# Design review: a minibinder for a Bacteriovoracales lipocalin

A tryptophan flanked by prolines and isoleucines marks this site on a lipocalin/cytosolic fatty-acid binding domain-containing protein from Bacteriovoracales. It shares a hydrophobic loop with a second tryptophan, near a pair of phenylalanines.

Target sequence: MRIFIMLTFLLTSCSMFEKQDFSSVDYLDPTKYEGTWYVIENIPTFFEDDAYNSVERYTFKEDKIEIDFTMRKGSPTGEIKSYPQKGEIYNKKTNAHWKIKIPWIPWKFDYLVTDIAPDYSWVVVGVPNKNYVWIMSRKPTLDEKTLIPIRKRLKESGYDISKLQKVPQVWD

Starting 67-residue minibinder: DNDDEDDEVVEAKLRKIFEKLAEMAGVNEDNIDELFDEMKKLLADAGVSLSEALNFMRNRFGGFFPR

Predicted starting complex, target first:
Amino acid sequence: MRIFIMLTFLLTSCSMFEKQDFSSVDYLDPTKYEGTWYVIENIPTFFEDDAYNSVERYTFKEDKIEIDFTMRKGSPTGEIKSYPQKGEIYNKKTNAHWKIKIPWIPWKFDYLVTDIAPDYSWVVVGVPNKNYVWIMSRKPTLDEKTLIPIRKRLKESGYDISKLQKVPQVWD
Amino acid sequence: DNDDEDDEVVEAKLRKIFEKLAEMAGVNEDNIDELFDEMKKLLADAGVSLSEALNFMRNRFGGFFPR
């Protein structure tokens, strides 16, 4: 008994270094997900600071995804920045877990669709360590009555929602 | 970008970008030295200098990093 308890604590201690959650929605339909998504709120990466009009565009070609992230720096009329990326569907049963590769970087980045509207009007994309998240919509707005429950589910799943920021969406 | 900084300064700047990317991906910091060495090998195999890699990363990520 005592030896088994010690082994259990060692296994528990080892698992403390595995602070990643790869959960996703059970199924993502690529034909409904493809196209344009406006970033409404995010916990931003270092590279997304001072962003206006952040938009993700996805094009599916079999298991490959062509990703175009655009934003304007500093103001809604600032310089357009474009960040083309390449992704690959990692979990082919769900389509909701992608791997994204950056040149010369010896690892891939995880992209997890963790929540989505039944009509694909909004989506939540997260990462395994829960340090970053994107709430996106097919329109450049998303009302508070929809956002409030999304934020509550994010908090319950372990995201620090005090770090959520609104992304300004200003279009002519 | 024509940066005349010595190789140690260029490497340190590139390392800072690399560490931010690792943080984003949840890469364990215990492995960071070995992974950075692997990136340098990938650059060398591709014939890309540290200065060229730094310029590429600055252009791709805009002005998030000091020159």

All structures were computed, and effects on binding were inferred from the modelled interfaces rather than measured.

At the start, binder helices 2 and 3 surrounded that tryptophan, target Trp104. Helix 1 lay against target Ile105, Trp107 and Phe109, and the binder's tail covered target Phe46 and Phe47. Every substitution was made in the binder, starting from the current lead, the best design at that point.

## The helices around the tryptophan loop

Design 1 changed Met39 to Phe, Gly62 to Phe and Gly63 to Trp, which greatly impaired predicted binding. Met39 in helix 2 had rested against target Trp104 and Ile105, while the tail glycines grazed target Tyr83 and Lys73. No reliable complex emerged. The added rings may have crowded the site or hindered a turn after helix 3.

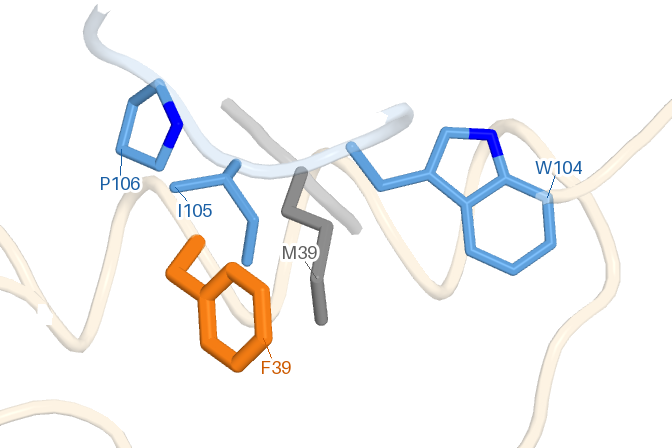
Met39 to Phe, with the old side chain gray, the new one orange, and target Trp104, Ile105 and Pro106 blue. These views use one predicted model apiece and draw its polar contacts as dashes; the text goes by what most predictions agree on, which may be fewer bonds.

Design 2 tested Leu21 to Ile, Leu35 to Gln and Val48 to Phe, and the prediction was strongly unfavorable. Leu21 in helix 1 had bridged target Phe47, Ile105 and Phe109, Leu35 in helix 2 had met target Pro106 and Trp107, and Val48 had met target Trp104. The variant could not be placed confidently, perhaps partly because a polar amide suits this surface poorly.

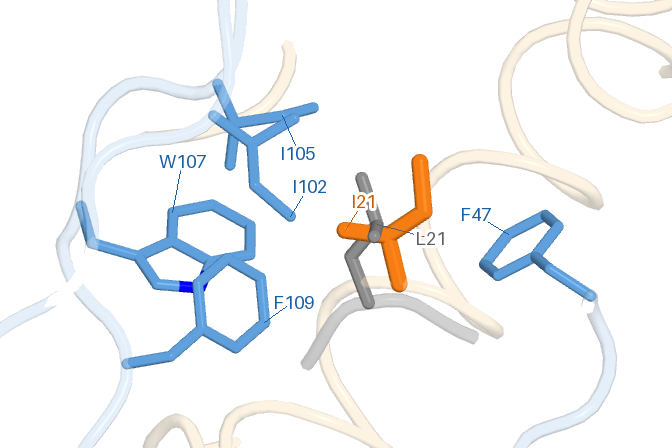
Leu21 to Ile beside target Phe47, Ile105 and Phe109.

Versus the current lead, design 3, with Leu21 to Gln, Leu43 to Val and Ala46 to Pro, was predicted to bind far worse. Its pose was uncertain. Position 21 became polar, while helix 2 received a shorter side chain and a proline beside target Trp104. Proline lacks a backbone hydrogen-bond donor and may have distorted the helix end.

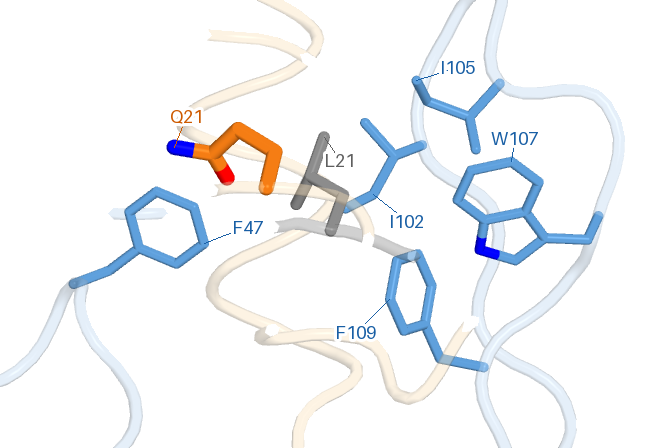
Leu21 to Gln, overlaid on the earlier pose near target Phe47, Ile105 and Phe109.

Once design 4 introduced Phe18 to Leu, Leu21 to Gly and Phe64 to Tyr, the modelled interaction weakened sharply. Phe18 had spanned target Ile105 through Trp107, and Phe64 had covered target Phe46 through Asp49. No dependable pose remained, plausibly because helix 1 lost hydrophobic bulk and gained a flexible glycine.

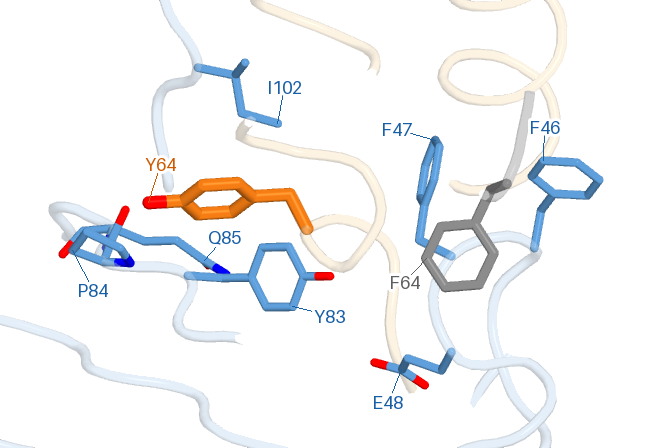
Phe64 to Tyr, overlaid on the earlier pose near target Phe46, Phe47 and Glu48.

With Leu43 to Gln and Met57 to Gln, design 5 was expected to bind much more loosely. Gln43 still lay against target Trp104, but position 57 in helix 3 lost its packing with target Ile105 and only brushed target Pro103 and Trp104. Burying amides without hydrogen-bond partners is costly and could explain the drop.

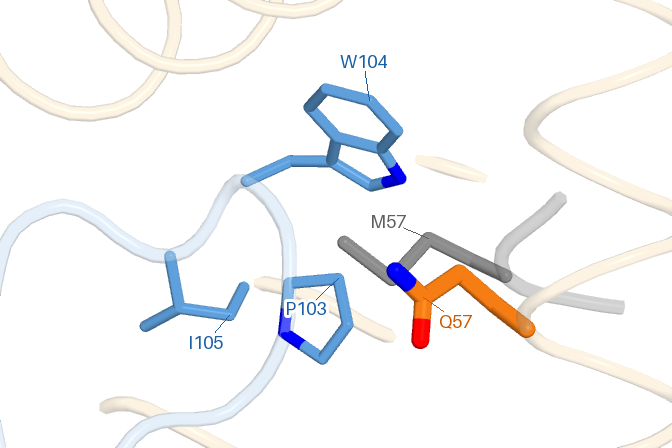
Met57 to Gln beside target Pro103, Trp104 and Ile105.

## Helix 1 and the phenylalanine patch

After Leu21 to Val, Met24 to Leu and Gly26 to Ala, the predicted affinity of design 6 was far lower. Met24 had reached target Thr45, Phe47, Phe109 and Tyr132, sharing both rings with Leu21, while Gly26 had skimmed target Gln20 and Asn129. Branched leucine may fit less easily than flexible methionine, but there was no trustworthy pose to confirm this.

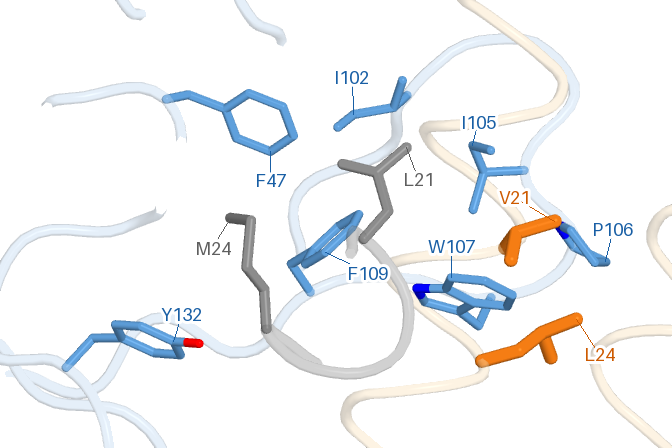
Leu21 to Val and Met24 to Leu, overlaid on the earlier pose near target Phe47, Phe109 and Tyr132.

Design 7 combined Leu21 to Val, Leu42 to Val and Phe64 to Tyr, which severely impaired computed binding. The valines shortened side chains that had faced target Phe47, Ile105 and Phe109 from helix 1 and target Trp104 from helix 2. Valine also favors helices less than leucine does, but the uncertain complex left the cause open.

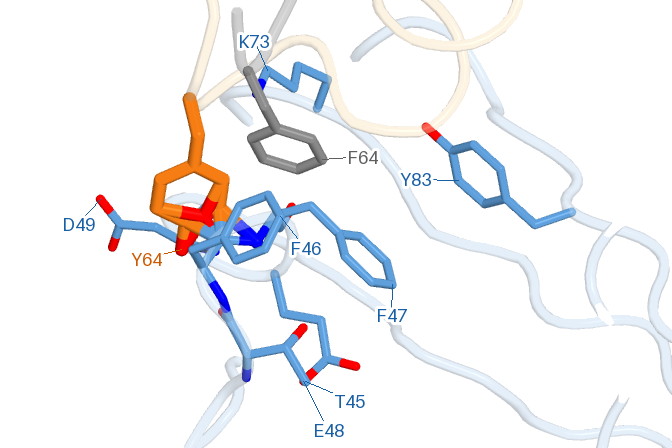
Phe64 to Tyr near target Phe46, Phe47, Glu48 and Asp49.

Design 8 tested Glu23 to Arg and Phe61 to Val, and the prediction was unfavorable. Position 23 stayed at the rim, and Val61 still touched target Phe47. However, the binder shifted, Phe64 left target Phe46 and Phe47, and Phe65 left target Phe46. The ring at position 61 may have helped support the tail.

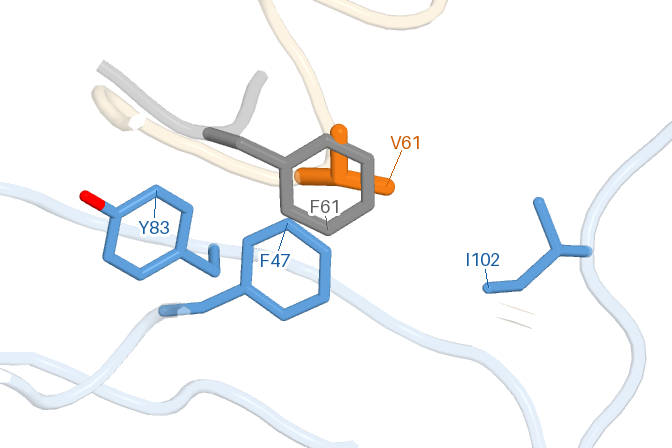
Phe61 to Val beside target Phe47, Tyr83 and Ile102.

## Helix 3 and the tail

Versus the current lead, design 9, with Phe56 to Gln and Met57 to Leu, was predicted to bind better. Phe56 had packed against target Pro103 and Trp104, whereas Gln56 hydrogen-bonded to that tryptophan. Leu57 made only light contacts, and binder Asn28 gained packing and a backbone hydrogen bond with target Met16. Having a partner may have made the amide at 56 worthwhile, although neither substitution was tested alone. Both were carried forward.

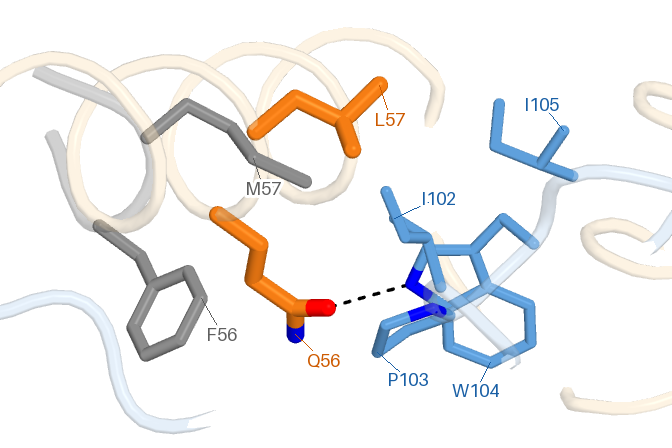
Phe56 to Gln and Met57 to Leu beside target Ile102 through Ile105.

Once design 10 introduced Phe18 to Leu and Phe64 to Tyr, the modelled interaction weakened. Leu18 retained target Trp107 but lost target Ile105 and Pro106, suggesting that it could not cover the loop as a ring did. Phe64 had no steady contact in the current lead, and Tyr64 merely grazed target Phe46. The pose shifted, and Asn28 lost its backbone bond.

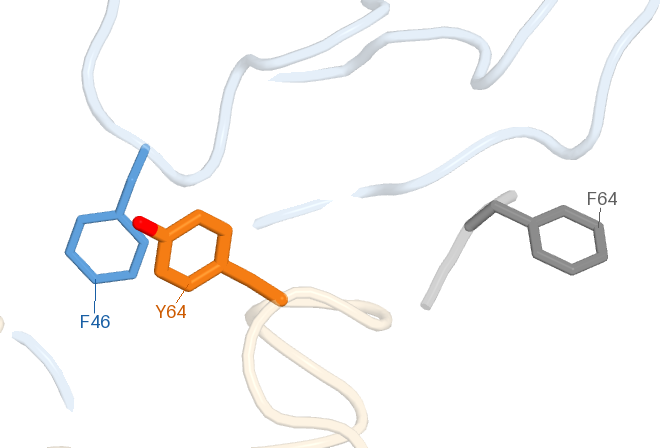
Phe64 to Tyr near target Phe46, with the old binder overlaid on the new pose.

With Asp30 to Leu, Leu42 to Phe and Phe61 to Leu, design 11 was expected to bind much more loosely. Position 30 stayed off the target, Phe42 met target Trp104 more fully, and Leu61 kept target Phe47 and Ile102. The cost may have lain elsewhere, since the binder shifted, separating Asn28 from target Met16 and Leu35 from target Pro106.

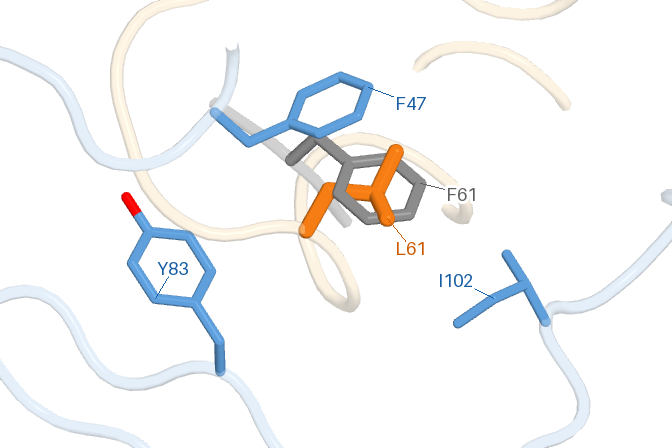
Phe61 to Leu beside target Phe47, Tyr83 and Ile102.

After Val27 to Leu, Phe65 to Trp and Arg67 to Ala, the predicted affinity of design 12 was about the same. Trp65 reached target Phe47 and the Gly62 backbone bonded to target Tyr83, while position 67 stayed unengaged. Meanwhile, Leu27 lost target Phe17 and Asn28 lost target Met16. Gains and losses may have cancelled, and the current lead was kept.

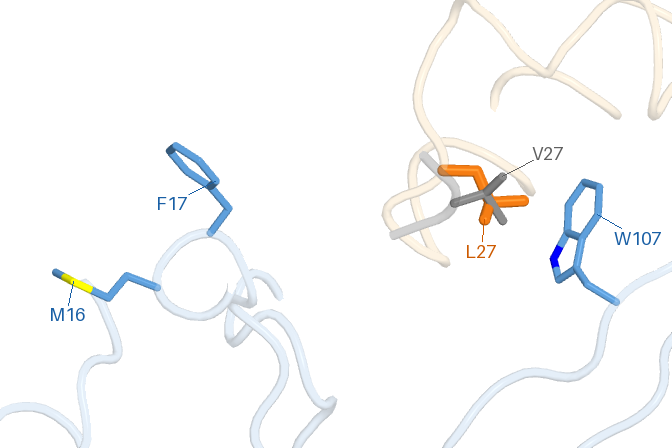
Val27 to Leu beside target Met16, Phe17 and Trp107.

Design 13 changed Met39 to Tyr and Arg60 to Tyr, which impaired predicted binding. Tyr39 traded packing against target Trp104 for a bond to its backbone and contact with target Pro106. Tyr60 kept arginine's bond to the target Pro84 backbone and packed more widely. However, the pose moved, Phe18 lost target Ile105, Leu21 lost target Phe109 and Asn28 lost its backbone bond, which may have outweighed the local gains.

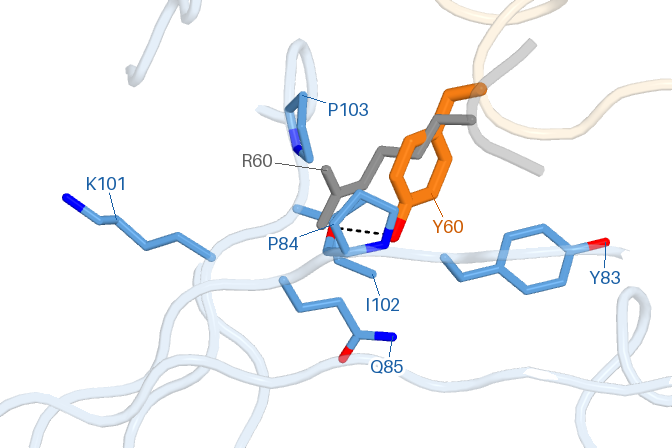
Arg60 to Tyr beside target Tyr83, Pro84, Ile102 and Pro103.

Design 14 tested Leu21 to Val, Arg60 to Tyr and Phe64 to Tyr, and the prediction was strongly favorable. Val21 released target Phe47 but kept target Ile105 and Phe109. Tyr60 gave up the bond to target Pro84 and lay across target Gln85, Ile102 and Pro103. Tyr64 engaged target Phe46 and Phe47, and binder Met24 and Phe61 also gained target Phe46.

Broader aromatic packing plausibly helped, and all three substitutions were carried forward. Each had appeared in a poorer design, so their value seemed to depend on the surrounding sequence.

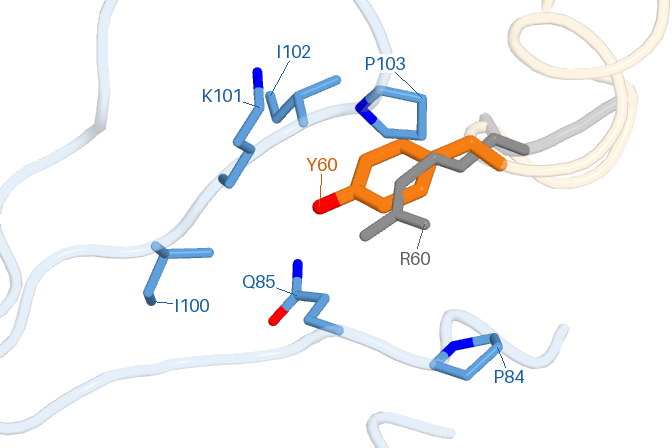
Arg60 to Tyr beside target Gln85, Ile102 and Pro103.

## Helix 2 and the loop before it

Versus the current lead, design 15, with Val27 to Leu, Ile32 to Leu and Ala53 to Val, was predicted to bind far worse. Leu32 gained target Trp107 and Val53 pressed against target Trp104. Yet Leu27 again lost target Phe17, Ala25 lost target Trp107, and Asn28 lost its bond to target Met16. The new packing may have disturbed an already close fit.

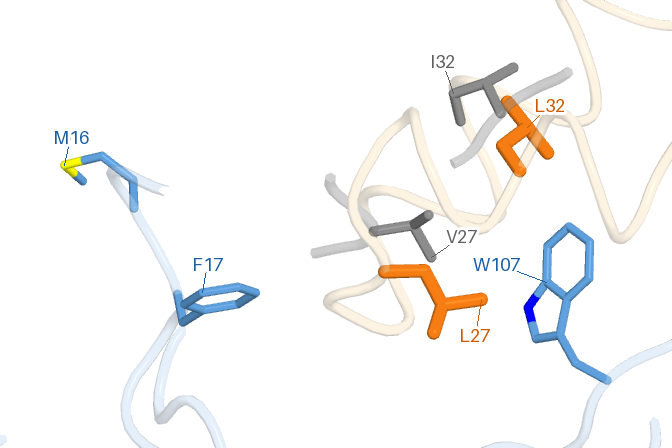
Val27 to Leu and Ile32 to Leu near target Met16, Phe17 and Trp107.

Once design 16 introduced Leu35 to Met, Tyr60 to Phe and Phe61 to Tyr, the modelled interaction weakened greatly. Leu35 had joined target Met16, Pro106 and Trp107. Next to Tyr60, Phe61 had sat among target Phe46, Phe47 and Ile102, where a hydroxyl might be hard to bury. Without a reliable pose, no single change could be blamed.

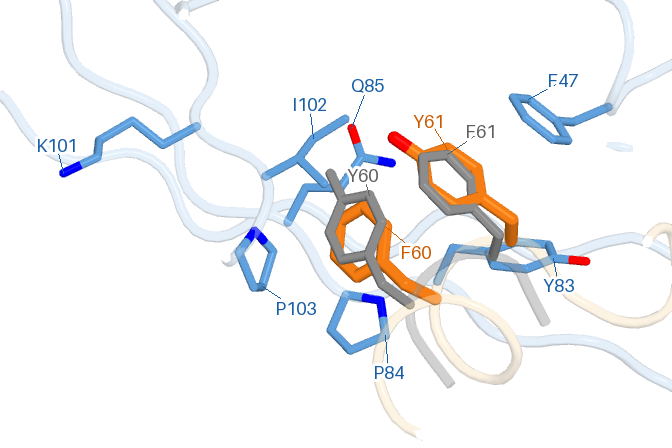
Tyr60 to Phe and Phe61 to Tyr near target Phe47, Gln85, Ile102 and Pro103.

With Leu42 to Arg and Leu57 to Ala, design 17 was expected to bind much more loosely. The leucines had covered target Pro106 and Pro103, respectively, and no convincing complex formed without them. Adding charge at one proline while removing bulk at the other probably loosened the hold on the loop.

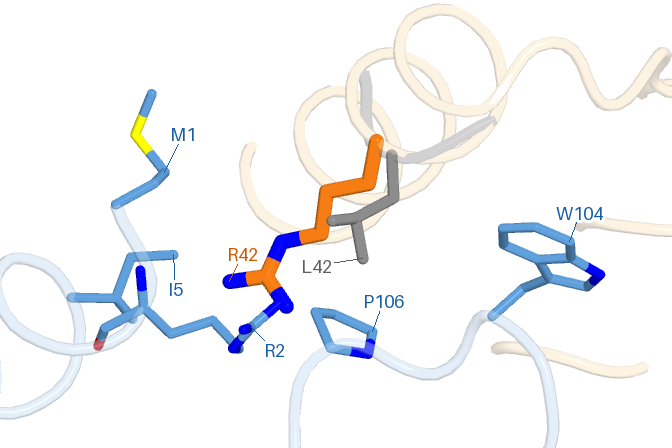
Leu42 to Arg, overlaid on the earlier pose near target Trp104 and Pro106.

After Asn28 to Thr, Leu35 to Ala and Leu42 to Arg, the predicted affinity of design 18 was lower. Thr28 lost the hydrogen bonds to target Ser15 and Met16, and Ala35 scarcely reached target Pro106 and Trp107. Arg42 still lay against target Pro106, and Tyr60 gained a bond to target Gln85, which apparently did not compensate.

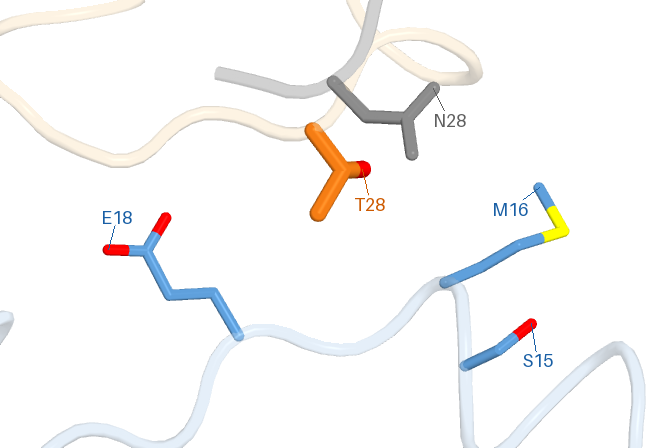
Asn28 to Thr beside target Ser15, Met16 and Glu18.

Design 19 combined Asn28 to Asp, Glu38 to Lys and Met39 to Trp, which greatly impaired computed binding. Asp28 kept the backbone bond to target Met16 but lost the one to target Ser15, consistent with its side chain lacking a donor. Lys38 left target Pro106, as did Leu35 and Leu42. Trp39 exchanged target Trp104 for target Leu7 and Pro106, possibly displacing its neighbors.

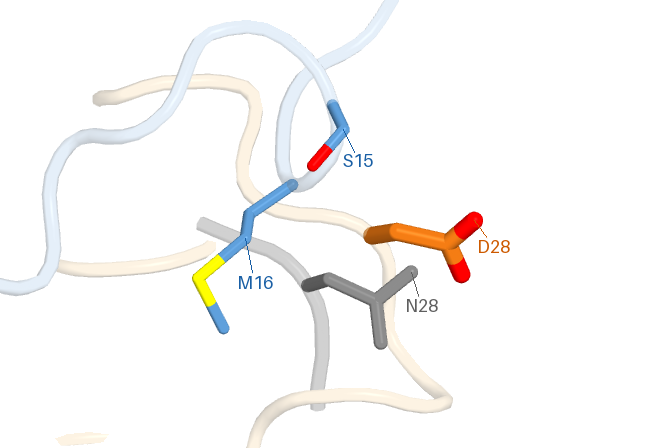
Asn28 to Asp beside target Ser15 and Met16.

## The whole interface

Design 14 was the best overall, with a confidently modelled interface and far better predicted binding than the start. It carried Leu21 to Val, Phe56 to Gln, Met57 to Leu, Arg60 to Tyr and Phe64 to Tyr.

Final sequence: DNDDEDDEVVEAKLRKIFEKVAEMAGVNEDNIDELFDEMKKLLADAGVSLSEALNQLRNYFGGYFPR

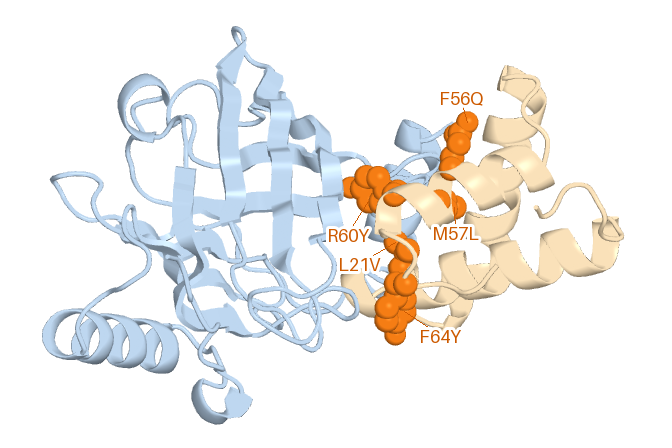
The final complex, with the target pale blue, the binder pale orange and the substituted side chains as orange spheres.

Substitutions always came in groups, so preferences at single positions remained inferences. The predictions favored hydrophobic cover for the target's tryptophan loop and Phe109: a ring at binder position 18, an aliphatic residue at 21, methionine at 24 and 39, small residues at 22 and 25, and leucine at 35, 42, 43 and 57. They favored aromatics at binder positions 60, 61 and 64, spanning target Pro103, Ile102, Phe47 and Phe46. Polar residues fared best with partners, as with Gln56 at target Trp104, and Asn28, beside a compact Val27, at target Ser15 and Met16.

The predictions disfavored combinations that placed unpaired amides on the hydrophobic face, cut packing leucines down to alanine or glycine, put rings at position 39, or gained local contacts at the expense of the backbone bond to target Met16.